Engineer: The target is a DUF2097 domain-containing protein from Methanobacteriaceae.

Target sequence: MEKEITLNQDELIEYVKNEVKTYDTLEISYNRIFLPTEVIDIEHYVDENELESLNLVLQVNGELLNDTIQLDLIEIKEEIVEIRHIKNEDDLTVLVVEDV

Starting minibinder: QLVLSEYNIRYYMIVLERLARRAGFSPGEVEAIVRGAEEALRRAPTEATFDRLDDLLEALKERIKALRQ

The predicted pose of the binder on its target:
Amino acid sequence: MEKEITLNQDELIEYVKNEVKTYDTLEISYNRIFLPTEVIDIEHYVDENELESLNLVLQVNGELLNDTIQLDLIEIKEEIVEIRHIKNEDDLTVLVVEDV
Amino acid sequence: QLVLSEYNIRYYMIVLERLARRAGFSPGEVEAIVRGAEEALRRAPTEATFDRLDDLLEALKERIKALRQ
Repeated sequence: MEKEITLNQDELIEYVKNEVKTYDTLEISYNRIFLPTEVIDIEHYVDENELESLNLVLQVNGELLNDTIQLDLIEIKEEIVEIRHIKNEDDLTVLVVEDV
Repeated sequence: QLVLSEYNIRYYMIVLERLARRAGFSPGEVEAIVRGAEEALRRAPTEATFDRLDDLLEALKERIKALRQ
């Protein structure tokens, strides 16, 4: 039902590549803020210098905040502390991000 | 002047609850920590308050680290 996975940033990136789909809910805690989002698009590419990006286009669905943002999980400078990944009503995975 | 956001409060409530629980505090102690943080932010949503809560998060992380030995 609910499960908790502890992972580092590289493992988080792989999780998102493999497990997160458009229209999933991501509740993201970072930079002193909690953002309740829905995934609109996932843009993954590698440029000619082999620099990788993993950009999430997210619709923020807060009661007081209703905007679209972009978050690149590879280029982000702020530490992501936790992501709650919700695929459906009963499929919650809590991704606890730690550097071990 | 900082504008208090429920999204900032929710961040701290979630993260403090998890870290305090993992640091070995009882459910009652965890609740007191989380409610204390919420009250502090609502009373004085200042950079100093945010800094104190970040310091608390780091202290909890150190306590968790010590328990893993």

Analyst: All structures and binding effects here are predictions rather than measurements, and may be mistaken.

Engineer: What does Y11H/Y12E/R18N/R22K do?

Analyst: It is predicted to weaken binding greatly. In the parent's first helix, Tyr11 lies against target Ser29, Tyr30, Arg32, Ile33, Phe34 and Val81, and Tyr12 hydrogen-bonds to target Arg32. Binder Arg18 and Arg22 form salt bridges with target Glu82 and Glu98, respectively. The variant has no reliable placement, perhaps because aromatic packing and charge pairing are disturbed together.

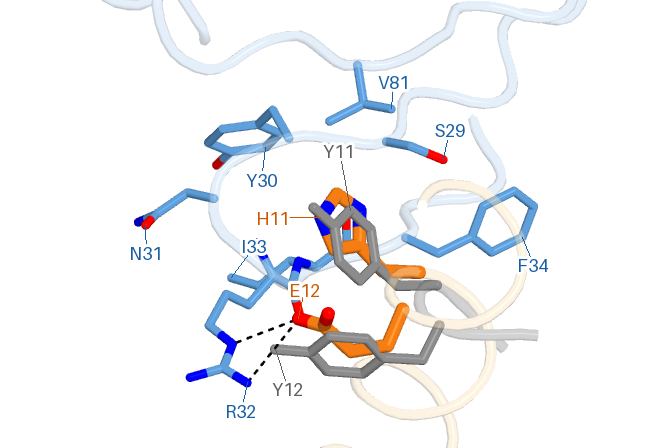
Y11H/Y12E near target Tyr30, Arg32 and Phe34, with old side chains gray, new ones orange and target residues blue. Throughout, dashed lines are the polar contacts of just the one model drawn; the text goes by what most predictions agree on, which may be fewer bonds.

Engineer: How does E6K/F50L fare?

Analyst: The pair is predicted to be very damaging. Binder Glu6, in the first helix, has no steady target contact, while Phe50, in the third, rests against target Arg32. The variant's position is uncertain, so its contacts cannot tell us why.

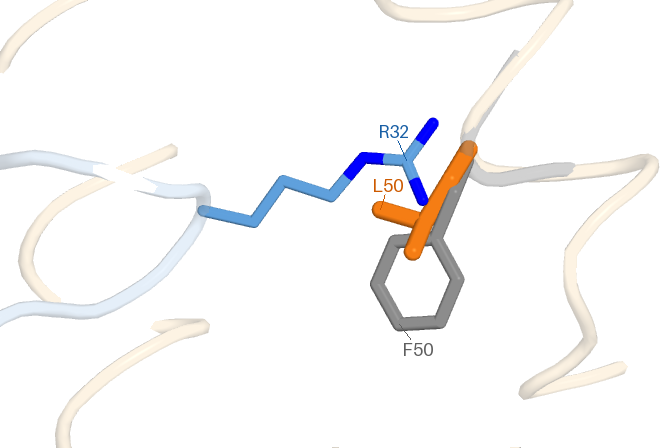
F50L beside target Arg32, overlaid on the parent's pose.

Engineer: And E47F/D51S?

Analyst: Binding is predicted to weaken sharply. Both acids sit in the binder's third helix and form salt bridges with target Arg32. Neither phenylalanine nor serine offers a negative charge, which may explain why no convincing complex emerges.

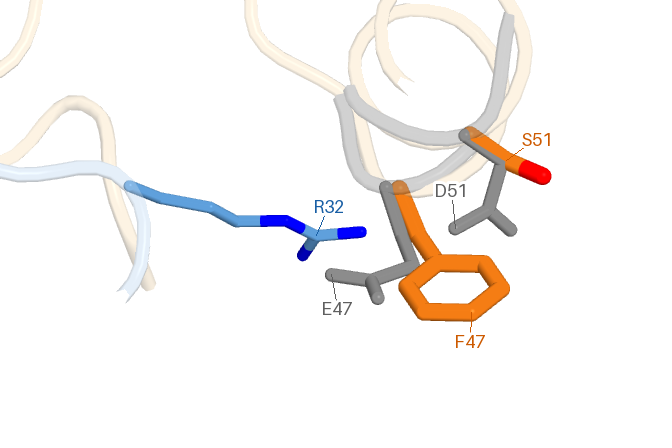
E47F/D51S around target Arg32, superimposed on the parent's pose.

Engineer: What about Q1N/R10K/G28E?

Analyst: This variant is predicted to be highly damaging, with no dependable pose. Of these binder residues, only Arg10 in the first helix steadily meets the target, at Phe34. Lysine keeps the charge but lacks the flat guanidinium group that can lie against a ring. That may matter, though the other mutations could contribute.

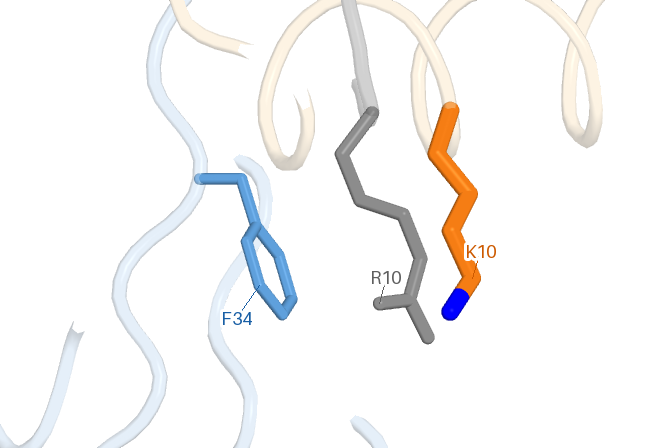
R10K next to target Phe34.

Engineer: What happens with L4Y/E6K/F50L/A59Y?

Analyst: It is predicted to strengthen binding, and becomes the parent. Binder Leu4, in a loop, and Glu6 have no steady contacts, whereas the new Tyr4 nestles against target Leu64 and Leu65, and Lys6 against Leu64. Binder Leu50 still meets target Arg32, and position 59 in the third helix stays out of contact. The gain comes despite binder Tyr11 losing target Phe34 and binder Arg22 losing its bridge to target Glu98.

Since E6K/F50L alone is damaging, L4Y, A59Y or both make the difference. Tyr4 seems likelier, as its broad ring can cover the target's hydrophobic loop.

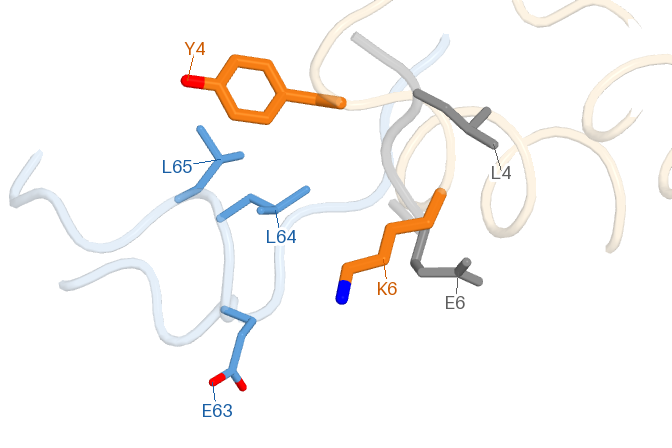
L4Y/E6K by target Glu63, Leu64 and Leu65, with the old binder overlaid on the new pose.

Engineer: What does R10I/R22H do to this parent?

Analyst: These mutations are predicted to weaken binding severely. Binder Arg10 leans on target Phe34, while Arg22 now only grazes target Val96. The variant cannot be placed reliably, possibly because the short, branched isoleucine cannot reproduce arginine's reach.

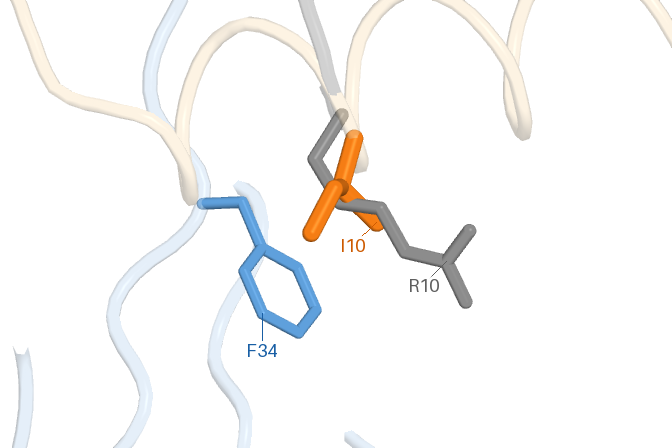
R10I beside target Phe34, laid over the parent's pose.

Engineer: How about R10E/L19A/R43Q?

Analyst: Much weaker binding is predicted, and the docking is unresolved. Binder Leu19 and Arg43, in the first and second helices, lack steady target contacts. Suspicion falls on replacing Arg10 with a shorter acid beside target Phe34, although trimming Leu19 could also disturb the binder's fold.

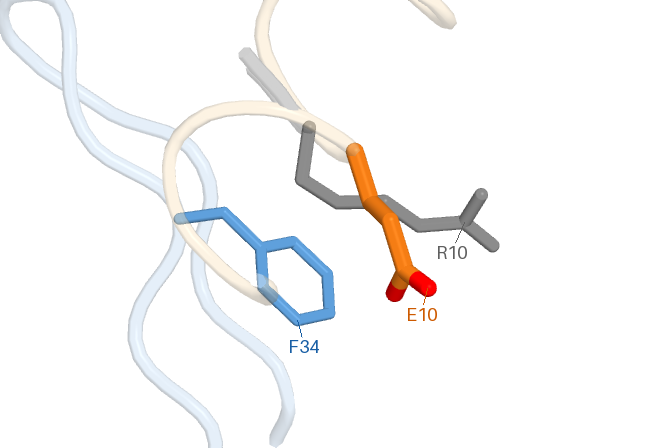
R10E with target Phe34, shown in the parent's pose.

Engineer: What is the outcome for Y12F/I14R/K61Y?

Analyst: It is predicted to be severely damaging, leaving no clear binding mode. Y12F removes the hydroxyl from a residue that hydrogen-bonds to target Arg32. I14R puts a charge where the first helix makes hydrophobic contact with target Phe34. Either could be costly, while binder Lys61, in the third helix, has no steady partner in this parent.

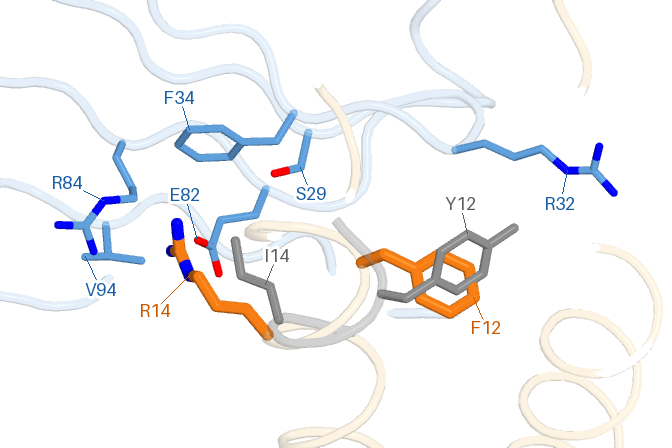
Y12F/I14R near target Arg32, Phe34 and Arg84, overlaid on the parent's pose.

Engineer: And Y4E/Y7E/G28E/A48E?

Analyst: This set is predicted to weaken binding greatly. Binder Tyr7, in the first helix, fits among target Ile33, Pro36, Gly62, Leu64 and Leu65. It hydrogen-bonds to the backbone of target Glu63 and Leu64, and its own backbone bonds to that of target Phe34. Binder Tyr4 covers the same leucines, while Gly28 and Ala48 make no steady contact. Glutamates probably suit this nonpolar patch poorly, and no trustworthy pose remains.

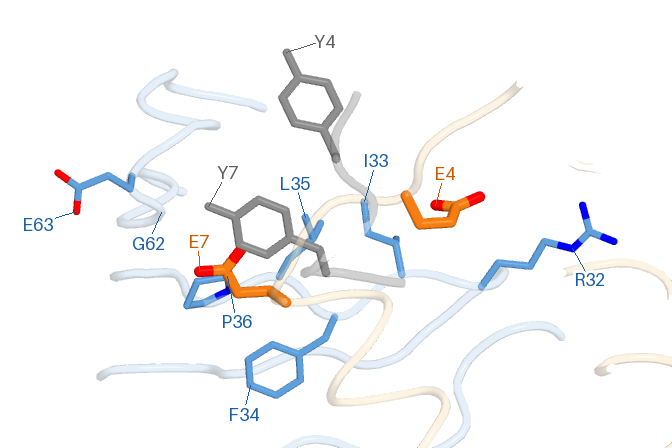
Y4E/Y7E with target Ile33, Phe34, Pro36 and Glu63, superimposed on the parent's pose.

Engineer: What comes of Y7E/N8L/Y12W?

Analyst: The combination is predicted to be very damaging. Besides removing the Tyr7 ring, it changes binder Asn8, which hydrogen-bonds to the backbone of target Arg32, and enlarges Tyr12 beside that same arginine. Leucine's side chain cannot hydrogen-bond, but with the variant's placement unsettled, the blame cannot be divided.

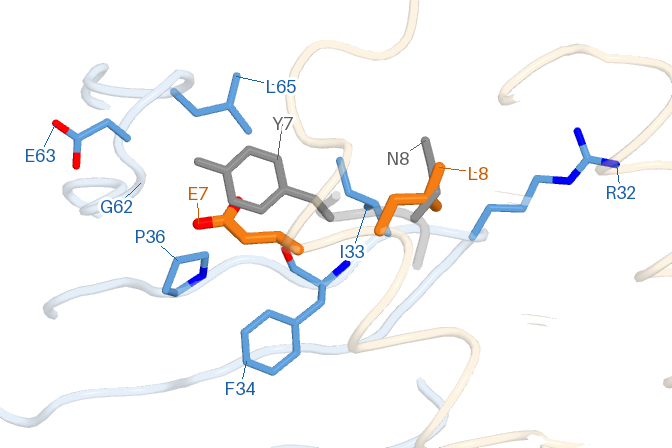
Y7E/N8L near target Arg32, Ile33 and Leu65, set in the parent's pose.

Engineer: How does Q1N/M13K/T46D fare?

Analyst: It is predicted to be advantageous, and all three mutations carry forward. Binder positions 1 and 46 lie in loops and 13 in the first helix, and none steadily touches the target before or after. The contacts do not explain this gain.

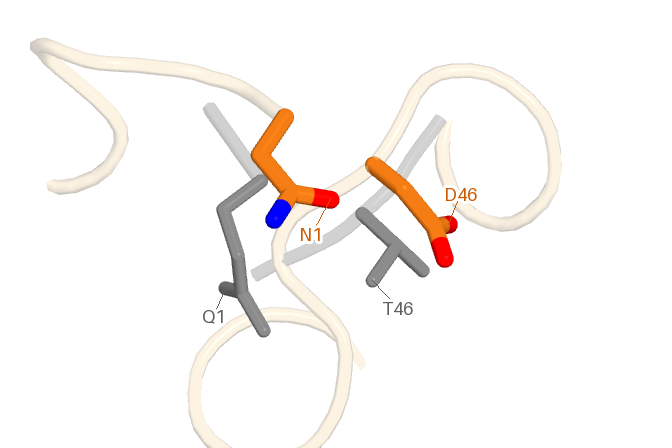
Q1N/T46D, with no target residue near enough to draw.

Engineer: What about V3P/A48E?

Analyst: Binding is predicted to strengthen, making this the new parent. In the binder's opening loop, Pro3 only brushes target Leu64, as valine does, and position 48 in the third helix still has no steady contact. Elsewhere, binder Arg22 regains its salt bridge with target Glu98. Proline might stiffen the loop, but neither mutation can be credited separately.

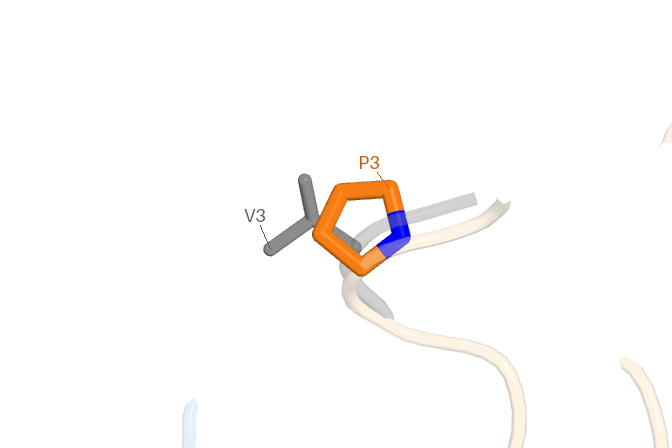
V3P, with no target residue close enough to show.

Engineer: What does Y7E/Y11W do?

Analyst: It is predicted to weaken binding drastically, and the pose becomes uncertain. The binder again loses the Tyr7 ring. Its Tyr11, seated against target Ser29, Tyr30, Arg32, Ile33 and Val81, becomes bulkier. Tryptophan might crowd that site, but Y7E could account for the loss by itself.

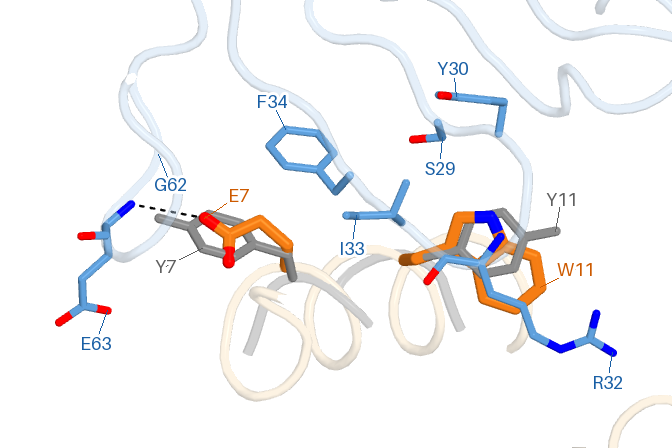
Y7E/Y11W among target Tyr30, Arg32, Ile33 and Phe34.

Engineer: And I14K/R68I?

Analyst: This pair is predicted to be highly damaging, with no well-defined complex. Binder Ile14 sits against target Phe34, whereas Arg68, in the third helix, only skims target Val100. As with I14R, a charge at a hydrophobic contact is the likelier problem.

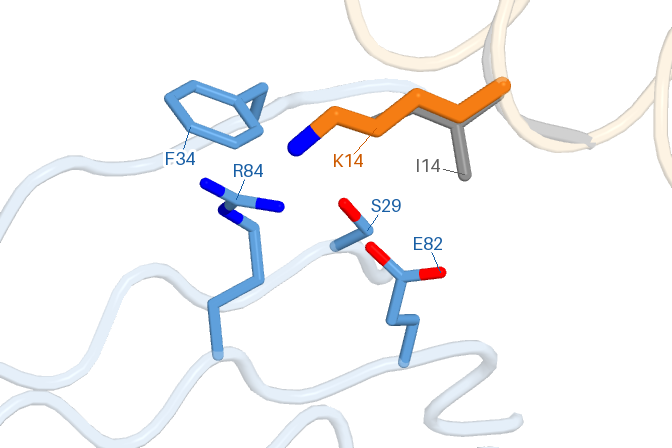
I14K near target Phe34, Glu82 and Arg84, overlaid on the parent's pose.

Engineer: What happens with Y11L/V15F?

Analyst: Far weaker binding is predicted. Binder Leu11 keeps target Ser29 and Arg32 and picks up Phe34, but loses Tyr30, Ile33 and Val81. One helical turn along, Phe15 retains valine's contact with target Val81 and adds Asn31 and Glu79.

The binder also shifts. Its Tyr4 leaves target Leu64, its Lys6 loses the salt bridge it makes in the parent with target Glu63, and its Tyr7 loses the backbone hydrogen bond to target Phe34. Reshaping the middle of the helix seems to gain local contacts at the expense of those near its start.

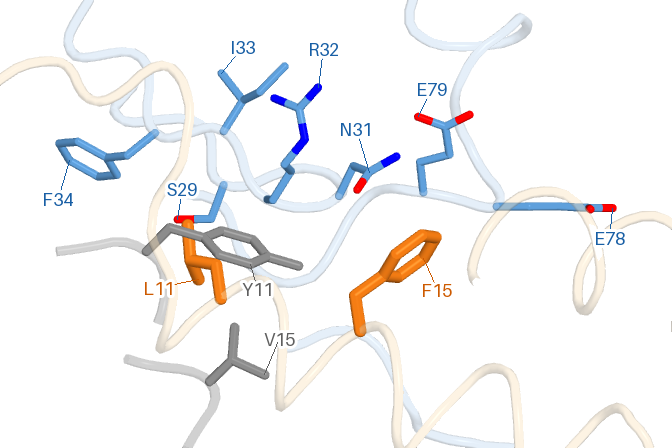
Y11L/V15F beside target Ser29, Asn31, Arg32, Phe34 and Glu79.

Engineer: How about Y12R/K61I/R68E?

Analyst: The variant is predicted to be severely damaging. In this parent, Tyr12 lies along target Arg32 without the earlier hydrogen bond, Lys61 forms a salt bridge with target Glu79, and Arg68 hardly reaches target Val100. Placing arginine beside arginine while removing a charge pair plausibly explains the lack of a reliable pose.

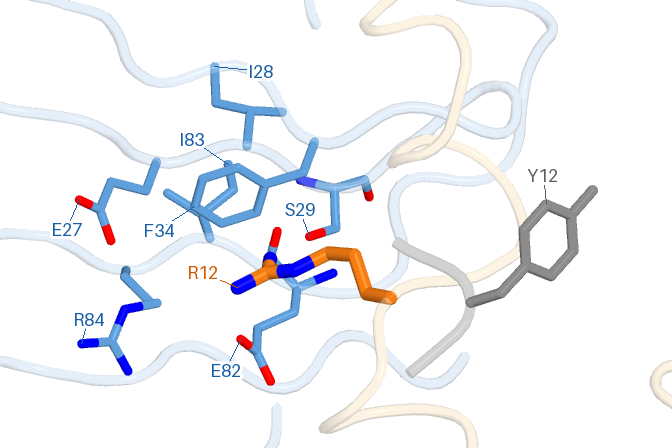
Y12R with target Ser29, Phe34, Glu82 and Arg84, laid over the parent's pose.

Engineer: What is the outcome for Y4W/K6H/I14L/R18P?

Analyst: It is predicted to weaken binding greatly, leaving the docking unclear. The mutations alter binder Tyr4 on the target's leucines, Lys6 at target Glu63 and Ile14 at target Phe34. They also remove binder Arg18, which pairs with target Glu82 and rests on Val96. Proline is a particular suspect, because it drops that charge and tends to break helices.

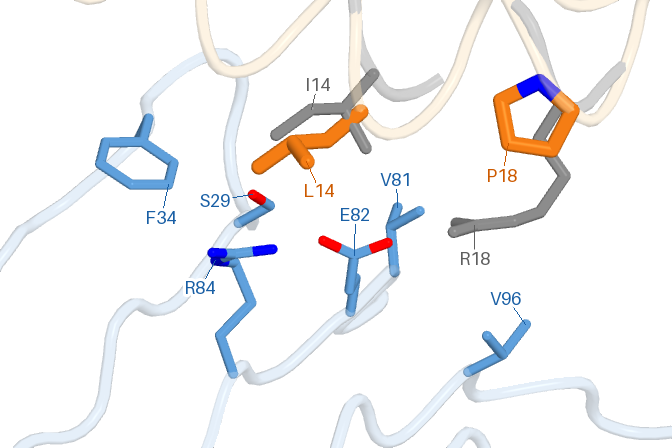
I14L/R18P near target Phe34, Glu82 and Val96, superimposed on the parent's pose.

Engineer: And Y4L/Y12V?

Analyst: Together they are predicted to be very damaging, with no settled placement. Smaller side chains replace the binder's rings on target Leu64 and Leu65 and on target Arg32, probably reducing coverage. The starting design docks with Leu4, however, so that reversion may not be the whole explanation.

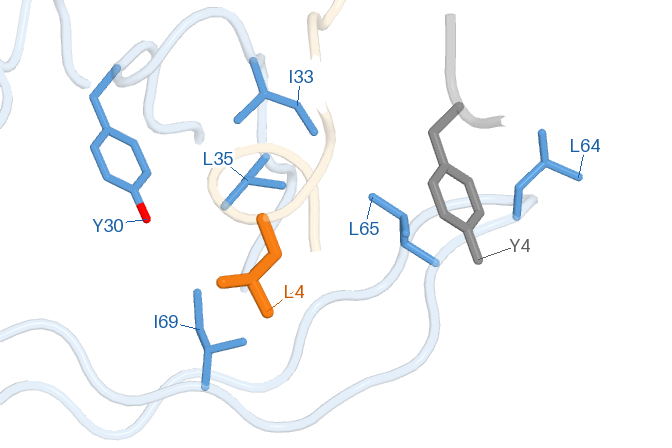
Y4L by target Ile33, Leu64 and Leu65, shown in the parent's pose.

Engineer: What does Y7H/R10K/L50R do?

Analyst: Binding is predicted to weaken sharply, and no credible pose emerges. Histidine may be too short to reproduce binder Tyr7's contacts with the target loop. R10K alters the contact with target Phe34 while keeping a positive charge that, in the parent, lies close to target Arg84. L50R risks repulsion where leucine rests against target Arg32.

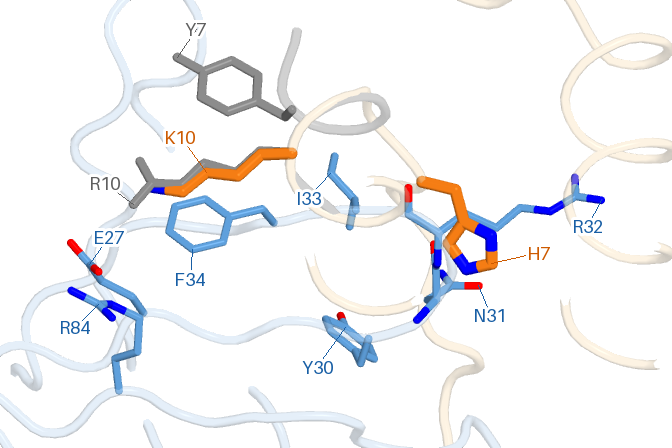
Y7H/R10K near target Ile33, Phe34 and Arg84, overlaid on the parent's pose.

Engineer: Which design is best overall?

Analyst: The parent carrying Q1N/V3P/L4Y/E6K/M13K/T46D/A48E/F50L/A59Y. It is predicted to bind far more strongly than the starting design, and its interface is modelled with confidence.

Final sequence: NLPYSKYNIRYYKIVLERLARRAGFSPGEVEAIVRGAEEALRRAPDEETLDRLDDLLEYLKERIKALRQ

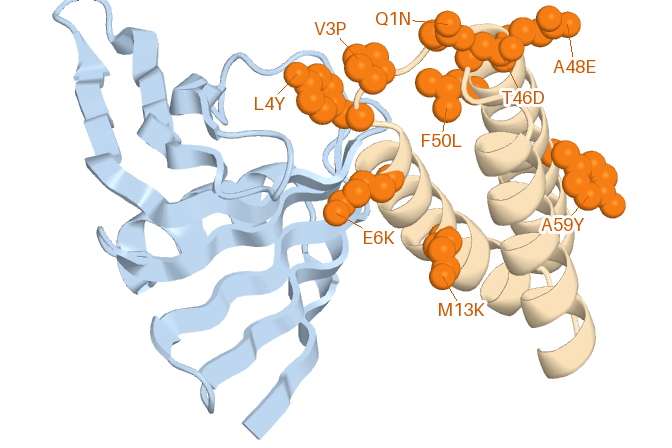
The final complex, with the target pale blue, the binder pale orange and side chains that differ from the start as orange spheres.

Engineer: What does this target want from a binder?

Analyst: The predictions favor a helix with aromatic anchors. Binder Tyr7 combines packing and hydrogen bonds at the target loop around Leu64 and Leu65, and binder Tyr4 adds cover there. Binder Tyr11 fits around target Tyr30 and Ile33, binder Arg10 and Ile14 meet target Phe34, and the compact binder Val15 meets target Val81.

They also favor complementary partners around that core. Target Arg32 takes packing from binder Tyr12 and Leu50, salt bridges from Asp51 and Asp54, and a hydrogen bond to its backbone from Asn8. Binder Lys6, Arg18, Arg22 and Lys61 pair with target Glu63, Glu82, Glu98 and Glu79, respectively.

They disfavor acids at binder positions 4 and 7, positive charges at 12, 14 and 50, replacing Arg10 or Tyr11, stripping acids from around target Arg32, and proline within the first helix. Because every variant combines mutations, each of these single-position preferences remains an inference.